# Nanobody replacements at the surface of YafQ

The target was YafQ from Myroides, an mRNA interferase.

Target sequence: MYQLQLTSQFKKDFKKIKNNKKRLKKVLDLIDLLIEGGVGNVPIEMRPHKLIGNWNGRLECHLESDYLIIWFEEKNPNIIRLEHVGSHSELFEWFC

Starting nanobody: EVQLVESGGGLVQAGGSLRLSCVASGITVSDSFLAWYRQPPGNERDWVATIIVRHTLYADSVKGRFTVSRDNAKNTLYLQMNSLEPEDTATYYCWDEFNEIWGQGTLVTVSS

Here is the predicted structure of the unmutated complex.
């Protein structure tokens, strides 16, 4: 079982969707899975995977086809740190 | 507007029990990331317990003695405190992690 941390950036991202009940439920359900067993508990259809480059060490999965959540997993102690949630363009700032 | 209102604090002897309540408005407790914190006299606020969806997490100092639960019909978060010790004396706060809102707090005093 993992401890949970939220970054300031994740909280800012989350405020954009707190009134969207469909997305809110998807985020809360994923948090439950991550607390229980980390990335290994994420269903294959959500395409959990490691990021590379500037995001090296982070994990990602898809809540929707263009709606992503990004987190980091630590061991000893077991910590899930939620870092981002949003569309691909929102998170990666393609033209900035 | 989001509000959290704690109640149920008081004076209790060591070994006793208390149940604290946190009544929420402006949010739904079942769809929220809620926690209990406590602030001992003259000290910083310490994390006590967290409830999110179906998971409950506890600080080591309270594990096995405290239980968090919620009543969705009353939109209320509870903290059941058993086997209370003088070190549990503090003002107890309800916290909404996503909205970053504190309740006003309720004082628990545990006498030896």
């Amino acid at each position: 079982m993992y401890q949970l941390q939220l970054t300031s950036q994740f909280k800012k991202d989350f405020k954009k969707i707190k009134n969207n009940k469909k997305r809110l439920k998807k985020v809360l359900d994923l948090i439950d899975l991550l607390i229980e067993g980390g990335v290994g508990n994420v269903p294959i259809e959500m395409r959990p995977h490691k990021l590379i480059g500037n995001w090296n060490g982070r994990l990602e999965c898809h809540l929707e086809s263009d709606y992503l959540i990004i987190w980091f997993e630590e061991k000893n102690p077991n910590i899930i740190r939620l870092e981002h949630v949003g569309s691909h363009s929102e998170l990666f700032e393609w033209f900035c | 507007e989001v509000q959290l209102v704690e109640s149920g604090g008081g004076l209790v002897q060591a070994g006793g029990s208390l149940r604290l309540s946190c009544v929420a408005s402006g949010i739904t407790v079942s769809d929220s990331f809620l926690a209990w914190y406590r602030q001992p006299p003259g000290n910083e606020r310490d994390w006590v317990a967290t409830i999110i969806v179906r998971h409950t997490l506890y600080a080591d100092s309270v594990k096995g003695r405290f239980t968090v639960s919620r009543d969705n019909a009353k939109n209320t978060l509870y903290l059941q405190m058993n086997s209370l010790e003088p070190e549990d004396t503090a003002t107890y706060y309800c916290w909404d992690e996503f909205n970053e809102i504190w309740g006003q707090g309720t004082l628990v005093t545990v006498s030896s």

The site combined strand residues Leu4 and Leu6 with a helical surface bearing hydrophobic Phe14, Leu24, Leu28, Ile31 and Ile35. It also included basic Lys11, Lys15 and Lys21 and acidic Asp32 and Glu36.

All structures and binding effects were computed, and no binder was made or tested. Numbering is sequential along each chain and follows no antibody scheme. Every replacement was made in the best binder so far, called the parent.

## Trial 1

Glutamate 97 to tryptophan and glutamate 100 to glutamine were evaluated together, giving a binder predicted to be looser than the parent. Both CDR3 glutamates had formed salt bridges with target Lys11, and Glu97 had also rested against target Leu6. The variant could not be placed reliably, perhaps because both negative charges facing that lysine were gone.

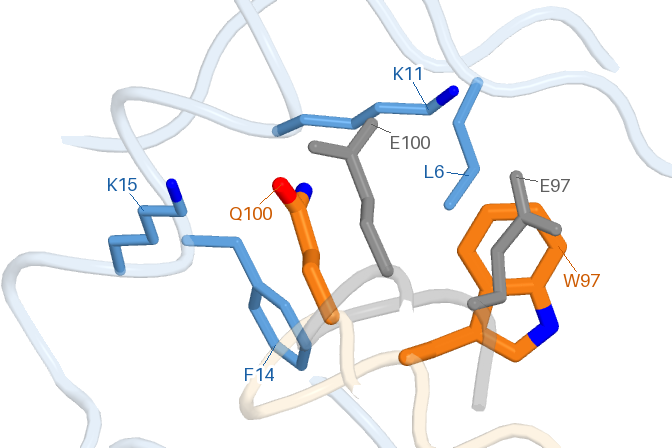
Glutamate 97 to tryptophan and glutamate 100 to glutamine, with old side chains gray, new ones orange, and target Leu6, Lys11, Phe14 and Lys15 blue. Dashes in these pictures mark polar contacts in a single prediction; the text counts only contacts that most of the models share.

## Trial 2

Predicted effect on affinity, valine 53 to serine: beneficial. In CDR2, valine had lain against target Leu28 and Asp32. Serine kept the leucine contact and hydrogen-bonded to the aspartate, whose carboxylate probably preferred a hydroxyl neighbor to a methyl group. Ser53 was carried forward.

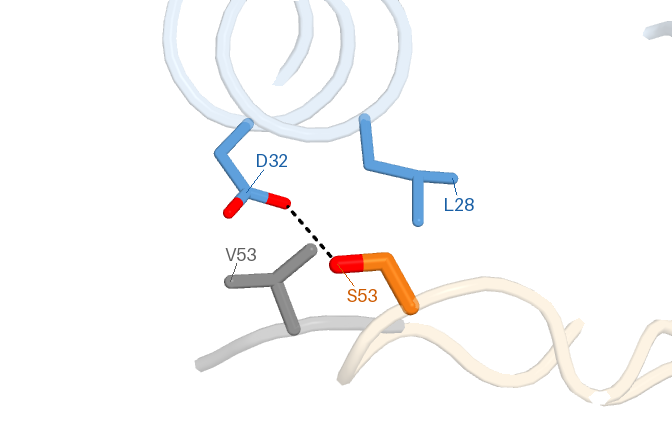
Valine 53 to serine, with target Leu28 and Asp32.

## Trial 3

Model output for glutamate 97 to glutamine: impaired binding. The neutral amide gave up the salt bridge to target Lys11 and hydrogen-bonded to the backbone of target Leu4. The pose shifted, adding packing elsewhere but separating binder Asn99 from target Lys18 and binder Glu100 from target Lys15. Since glutamine is about the size of glutamate, the lost charge was the likely cause.

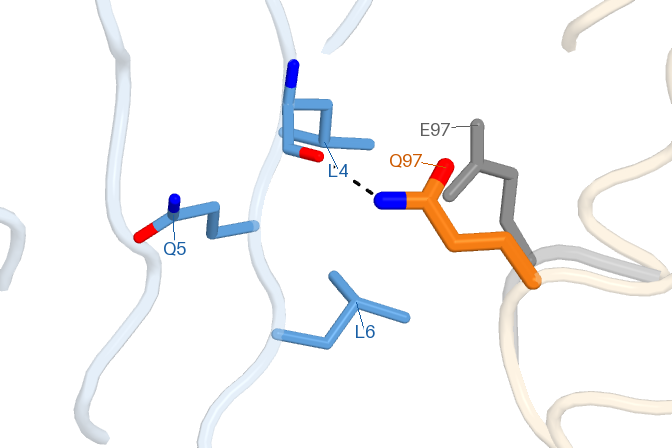
Glutamate 97 to glutamine, with the old binder laid onto the new pose beside target Leu4, Gln5 and Leu6.

## Trial 4

Serine 53 to lysine with glutamate 97 to tyrosine gave a binder expected to be far looser than the parent. The pair removed the hydroxyl bonded to target Asp32 and the carboxylate paired with target Lys11. No dependable pose emerged, and the damage could not be divided between the replacements.

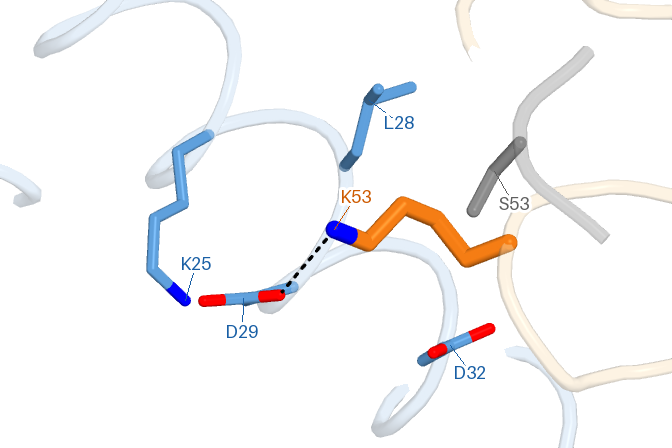
Serine 53 to lysine, with target Lys25, Leu28, Asp29 and Asp32.

## Trial 5

Computed effect on affinity, phenylalanine 33 to tyrosine and leucine 57 to asparagine: beneficial. In CDR1, phenylalanine had touched target Leu6, Lys11 and Phe14; tyrosine lay against target Leu4 and Leu6 and hydrogen-bonded to the Leu4 backbone. In CDR2, Leu57 had touched target Leu4, whereas asparagine found no lasting partner. Binder Asp31 also gained contact with target Leu24 and Leu28. Both replacements were kept, though this trial could not separate their contributions.

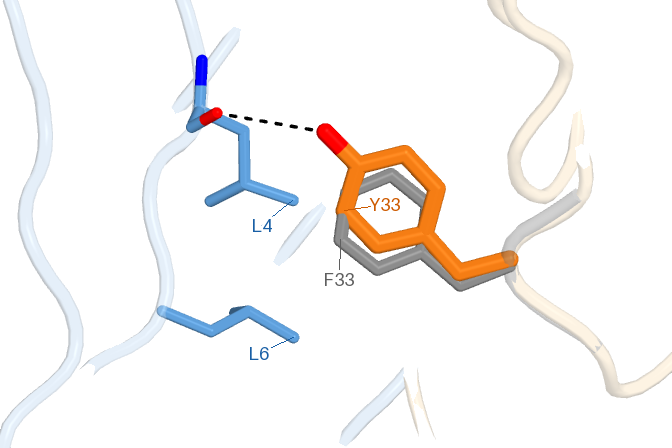
Phenylalanine 33 to tyrosine, with the old binder laid onto the new pose beside target Leu4 and Leu6.

## Trial 6

Model output for histidine 55 to arginine and glutamate 100 to aspartate: greatly impaired binding. The CDR2 histidine had nestled against target Asp32, Ile35 and Glu36, hydrogen-bonding to the last. Arginine formed salt bridges with both acids but left Ile35, and binder Arg54 lost its bridge to target Glu36. Binder Asp100 still paired with target Lys11. The adjacent arginines may have competed, although neither replacement was isolated.

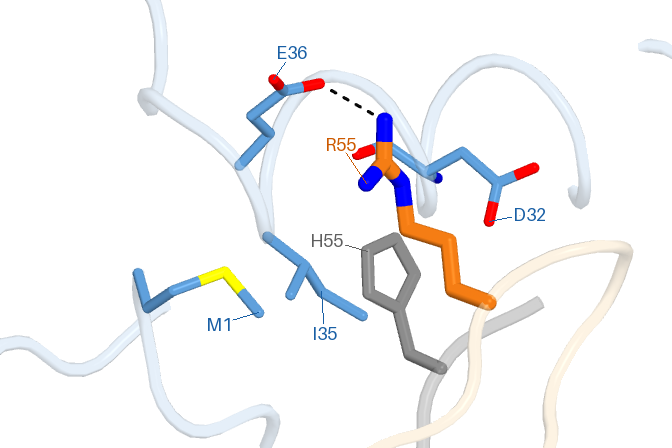
Histidine 55 to arginine, with target Met1, Asp32, Ile35 and Glu36.

## Trial 7

Phenylalanine 98 to leucine was evaluated, and the resulting binder was modelled as looser than the parent. Both side chains reached from CDR3 to target Leu6 and Phe14, so the contacts did not explain the decline.

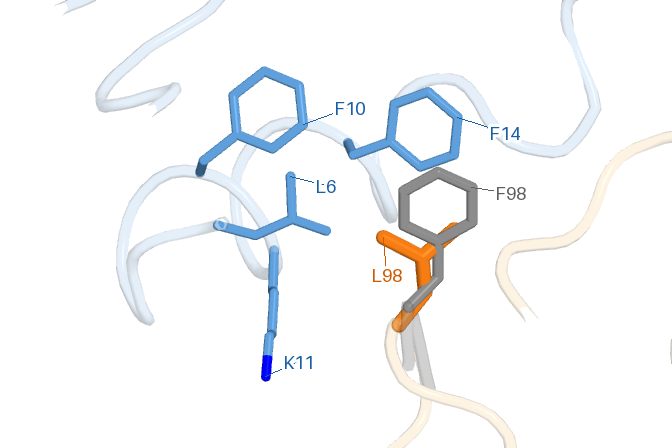
Phenylalanine 98 to leucine, with target Leu6, Phe10, Lys11 and Phe14.

## Trial 8

Expected effect on affinity, aspartate 31 to asparagine and phenylalanine 98 to leucine: detrimental. Position 31 in CDR1 still touched target Leu24 and Leu28, and position 98 still touched target Leu6 and Phe14. The leucine replacement had been unfavorable alone, and asparagine evidently did not rescue it.

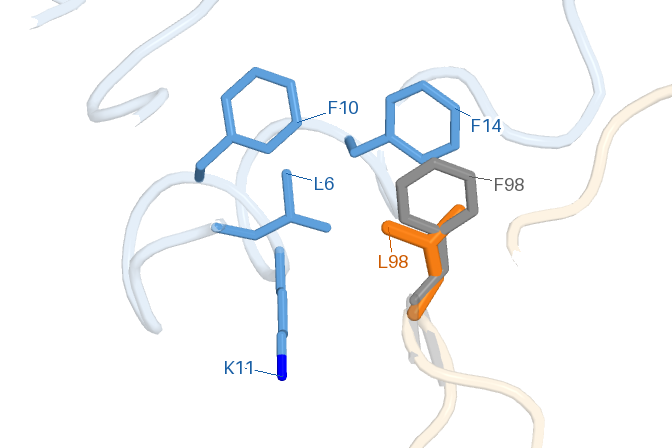
Phenylalanine 98 to leucine, beside target Leu6, Phe10, Lys11 and Phe14.

## Trial 9

Model output for tyrosine 33 to isoleucine: severely impaired binding. Isoleucine only grazed target Leu4 and Leu6 and lacked the hydrogen bond to the Leu4 backbone. Binder Asp31 also lost target Leu28. The shorter, branched side chain probably could not cover the strand as a ring did.

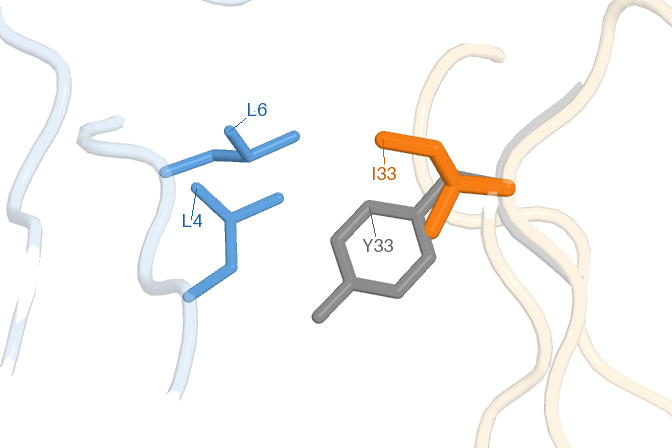
Tyrosine 33 to isoleucine, with target Leu4 and Leu6.

## Trial 10

Histidine 55 to isoleucine produced a binder predicted to be far looser than the parent. Isoleucine stayed against target Asp32 and Ile35 but could not hydrogen-bond to target Glu36, which also lost its salt bridge with binder Arg54. A nonpolar side chain appeared poorly suited to this acidic patch.

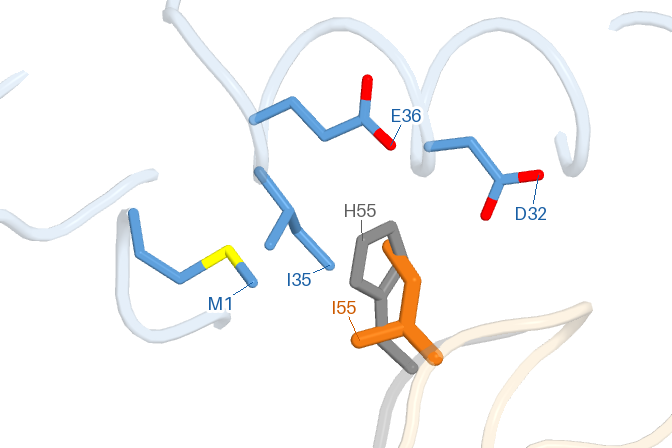
Histidine 55 to isoleucine, with target Met1, Asp32, Ile35 and Glu36.

## Trial 11

Effect on affinity, tyrosine 33 to phenylalanine: essentially none expected. The hydrogen bond to the target backbone disappeared, but the ring still covered target Leu4 and Leu6. This suggested that the ring mattered more than the hydroxyl, and that trial 5 may have owed its gain to binder Asn57. The parent kept Tyr33.

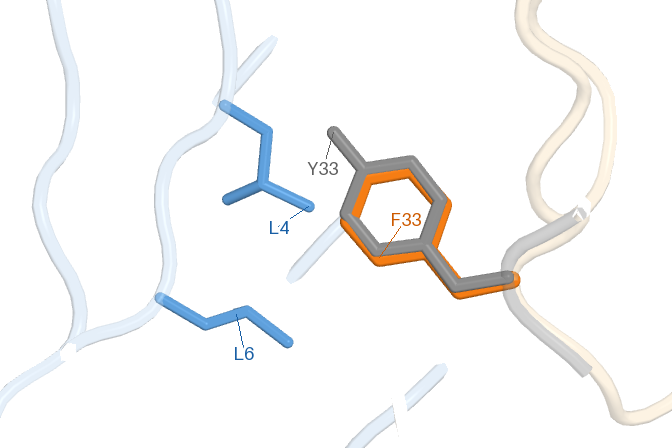
Tyrosine 33 to phenylalanine, with target Leu4 and Leu6.

## Trial 12

Model output for histidine 55 to asparagine and phenylalanine 98 to isoleucine: improved binding. Where histidine had hydrogen-bonded only to target Glu36, asparagine bonded to target Asp32 as well and still touched target Ile35. Binder Arg54 gained a backbone hydrogen bond to that aspartate. Isoleucine kept target Phe14 while exchanging target Leu6 for Lys15. The fuller polar network may have helped, but neither replacement was tried alone. Both were carried forward.

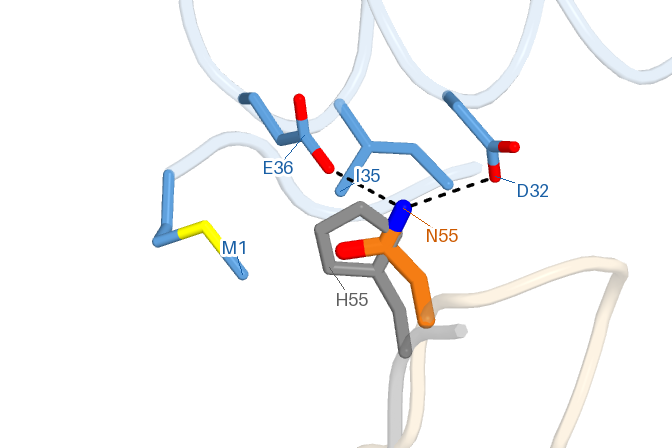
Histidine 55 to asparagine, with target Met1, Asp32, Ile35 and Glu36.

## Trial 13

Serine 53 to valine and asparagine 55 to histidine were evaluated together, and the binder was computed to be looser than the parent. Valine lost serine's hydrogen bond to target Asp32. Histidine bonded to that aspartate but not to target Glu36, and binder Arg54 lost its backbone hydrogen bond. Small polar side chains seemed to fit this helix better than the starting pair.

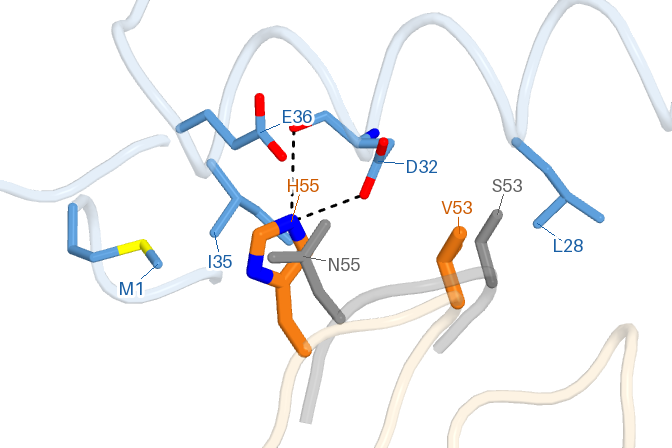
Serine 53 to valine and asparagine 55 to histidine, with target Leu28, Asp32, Ile35 and Glu36.

## Trial 14

Predicted effect on affinity, asparagine 99 to arginine: strongly detrimental. The CDR3 asparagine had only brushed target Lys15, and arginine skimmed target Lys15 and Lys18. Elsewhere, binder Ile98 gained target Leu6, while binder Asn55 lost its hydrogen bond to target Glu36. Repulsion from the lysines was plausible, since like charges need not touch to repel.

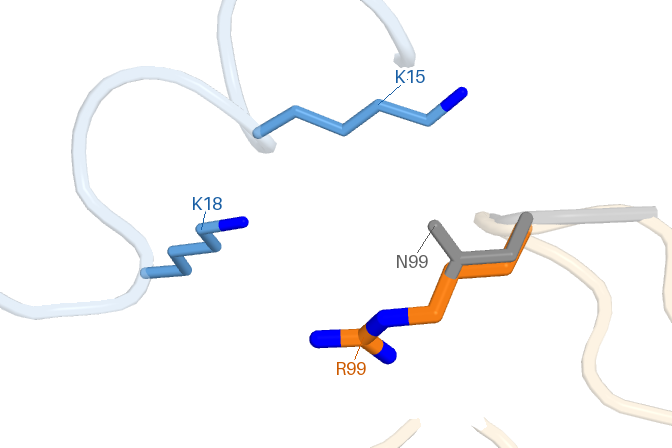
Asparagine 99 to arginine, with target Lys15 and Lys18.

## Trial 15

Model output for glutamate 97 to arginine and isoleucine 98 to leucine: greatly impaired binding. The glutamate had held target Lys11 through a salt bridge and a backbone hydrogen bond, while isoleucine met target Phe14 and Lys15. The variant's placement was too uncertain to read contacts from. Charge reversal beside the lysine was a likely contributor, though leucine could have shared the blame.

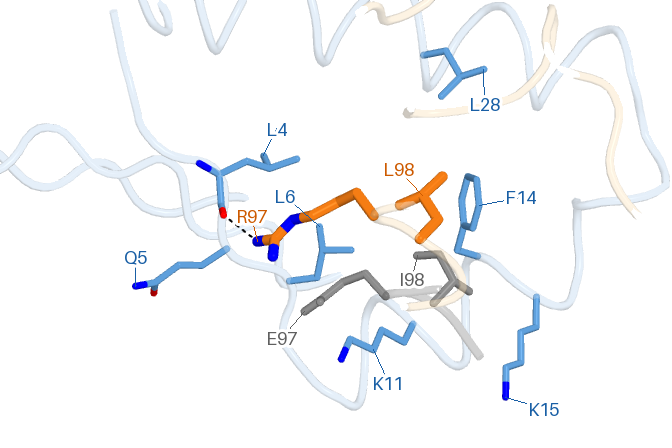
Glutamate 97 to arginine and isoleucine 98 to leucine, with target Leu6, Lys11, Phe14 and Lys15.

## Trial 16

Aspartate 31 to glutamate with asparagine 99 to threonine gave a binder predicted to be about as tight as the parent. The longer acid preserved the salt bridge to target Lys21 and the contact with target Leu24. Threonine, like asparagine, hardly reached target Lys15. Neither replacement altered the charge, and neither was kept.

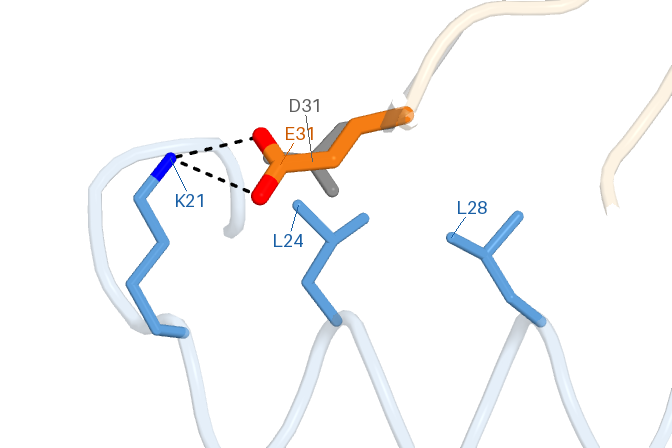
Aspartate 31 to glutamate, with target Lys21, Leu24 and Leu28.

## Trial 17

Modelled effect on affinity, asparagine 55 to arginine and glutamate 97 to aspartate: detrimental. In place of asparagine's hydrogen bonds, arginine bonded to the backbone of target Asp32 and formed a salt bridge with target Glu36, which binder Arg54 again lost. Aspartate kept the polar links to target Lys11 but no longer packed against it. Either replacement could have been responsible.

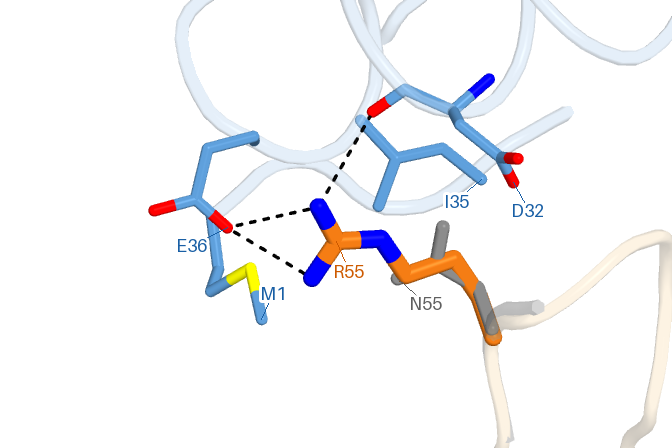
Asparagine 55 to arginine, with target Met1, Asp32, Ile35 and Glu36.

## Trial 18

Model output for arginine 54 to glycine and asparagine 55 to glycine: severely impaired binding. The side chains engaging target Asp32, Ile35 and Glu36 at these positions were gone, and no trustworthy pose was found. Consecutive glycines may also have made CDR2 too flexible.

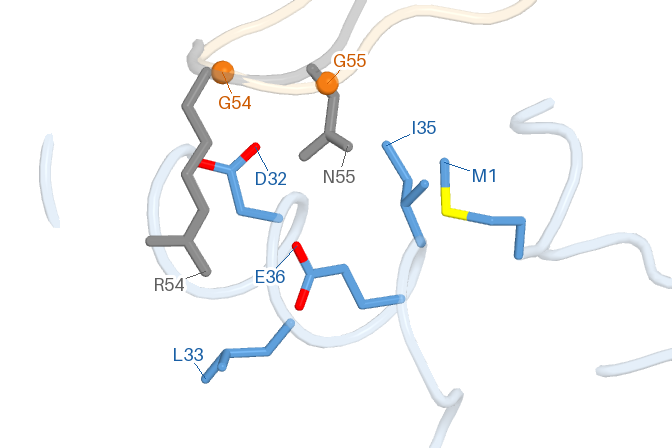
Arginine 54 to glycine and asparagine 55 to glycine, with target Asp32, Leu33, Ile35 and Glu36.

## Trial 19

Arginine 54 to histidine was evaluated, and the binder was expected to be about as tight as the parent. Histidine retained the backbone hydrogen bond and packing with target Asp32. The salt bridges to target Asp32 and Glu36 vanished, as did binder Asn55's bond to Glu36. Those bridges apparently offered little net benefit. The parent kept Arg54.

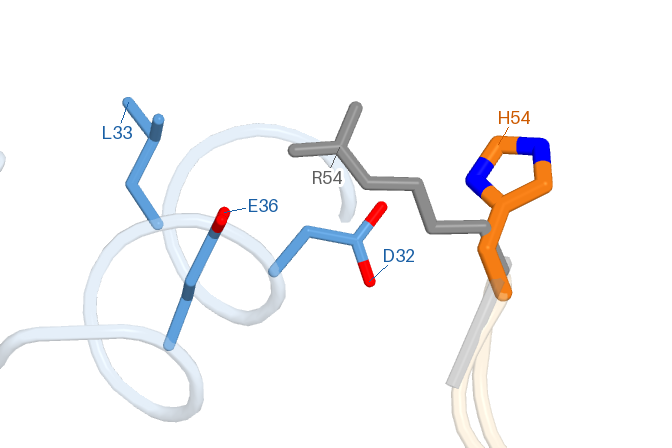
Arginine 54 to histidine, with target Asp32, Leu33 and Glu36.

## The resulting design

The best design came from trial 12 and was predicted to bind far better than the starting nanobody. It carried phenylalanine 33 to tyrosine, valine 53 to serine, histidine 55 to asparagine, leucine 57 to asparagine and phenylalanine 98 to isoleucine. Its interface was modelled with confidence.

Final sequence: EVQLVESGGGLVQAGGSLRLSCVASGITVSDSYLAWYRQPPGNERDWVATIISRNTNYADSVKGRFTVSRDNAKNTLYLQMNSLEPEDTATYYCWDEINEIWGQGTLVTVSS

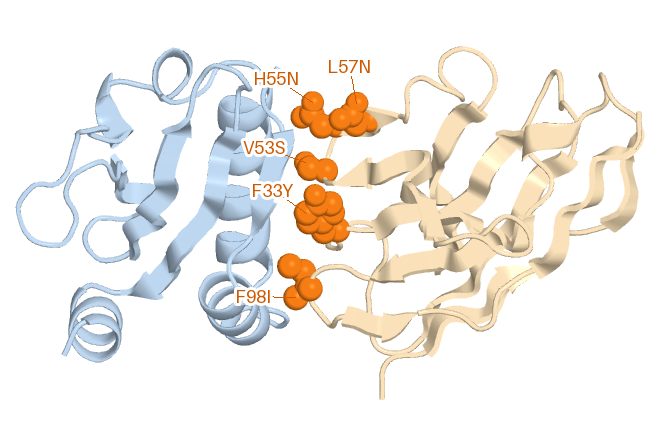
The final complex, with the target pale blue, the binder pale orange and side chains that differ from the start as orange spheres.

## What this target wants

Facing target Asp32 and Glu36, the predictions favored compact hydrogen-bonding side chains in CDR2: serine at 53 and asparagine at 55. Between them, arginine and histidine served about equally.

Over the hydrophobic surface, they favored an aromatic ring at binder position 33 against target Leu4 and Leu6, while the unvaried binder Ile52 met target Leu4, Leu28 and Ile31. Against target Phe14, binder position 98 accepted phenylalanine, or isoleucine alongside Asn55, but leucine fared poorly.

Near the lysines, they favored acids, above all binder Glu97, which joined Glu100 at target Lys11. Either aspartate or glutamate at binder position 31 paired with target Lys21.

The predictions argued against neutralizing binder position 97, placing arginine at 99, using isoleucine at 33 or 55, or reducing both 54 and 55 to glycine. Arginine at 55, tried only alongside other replacements, also appeared unfavorable despite its new salt bridges.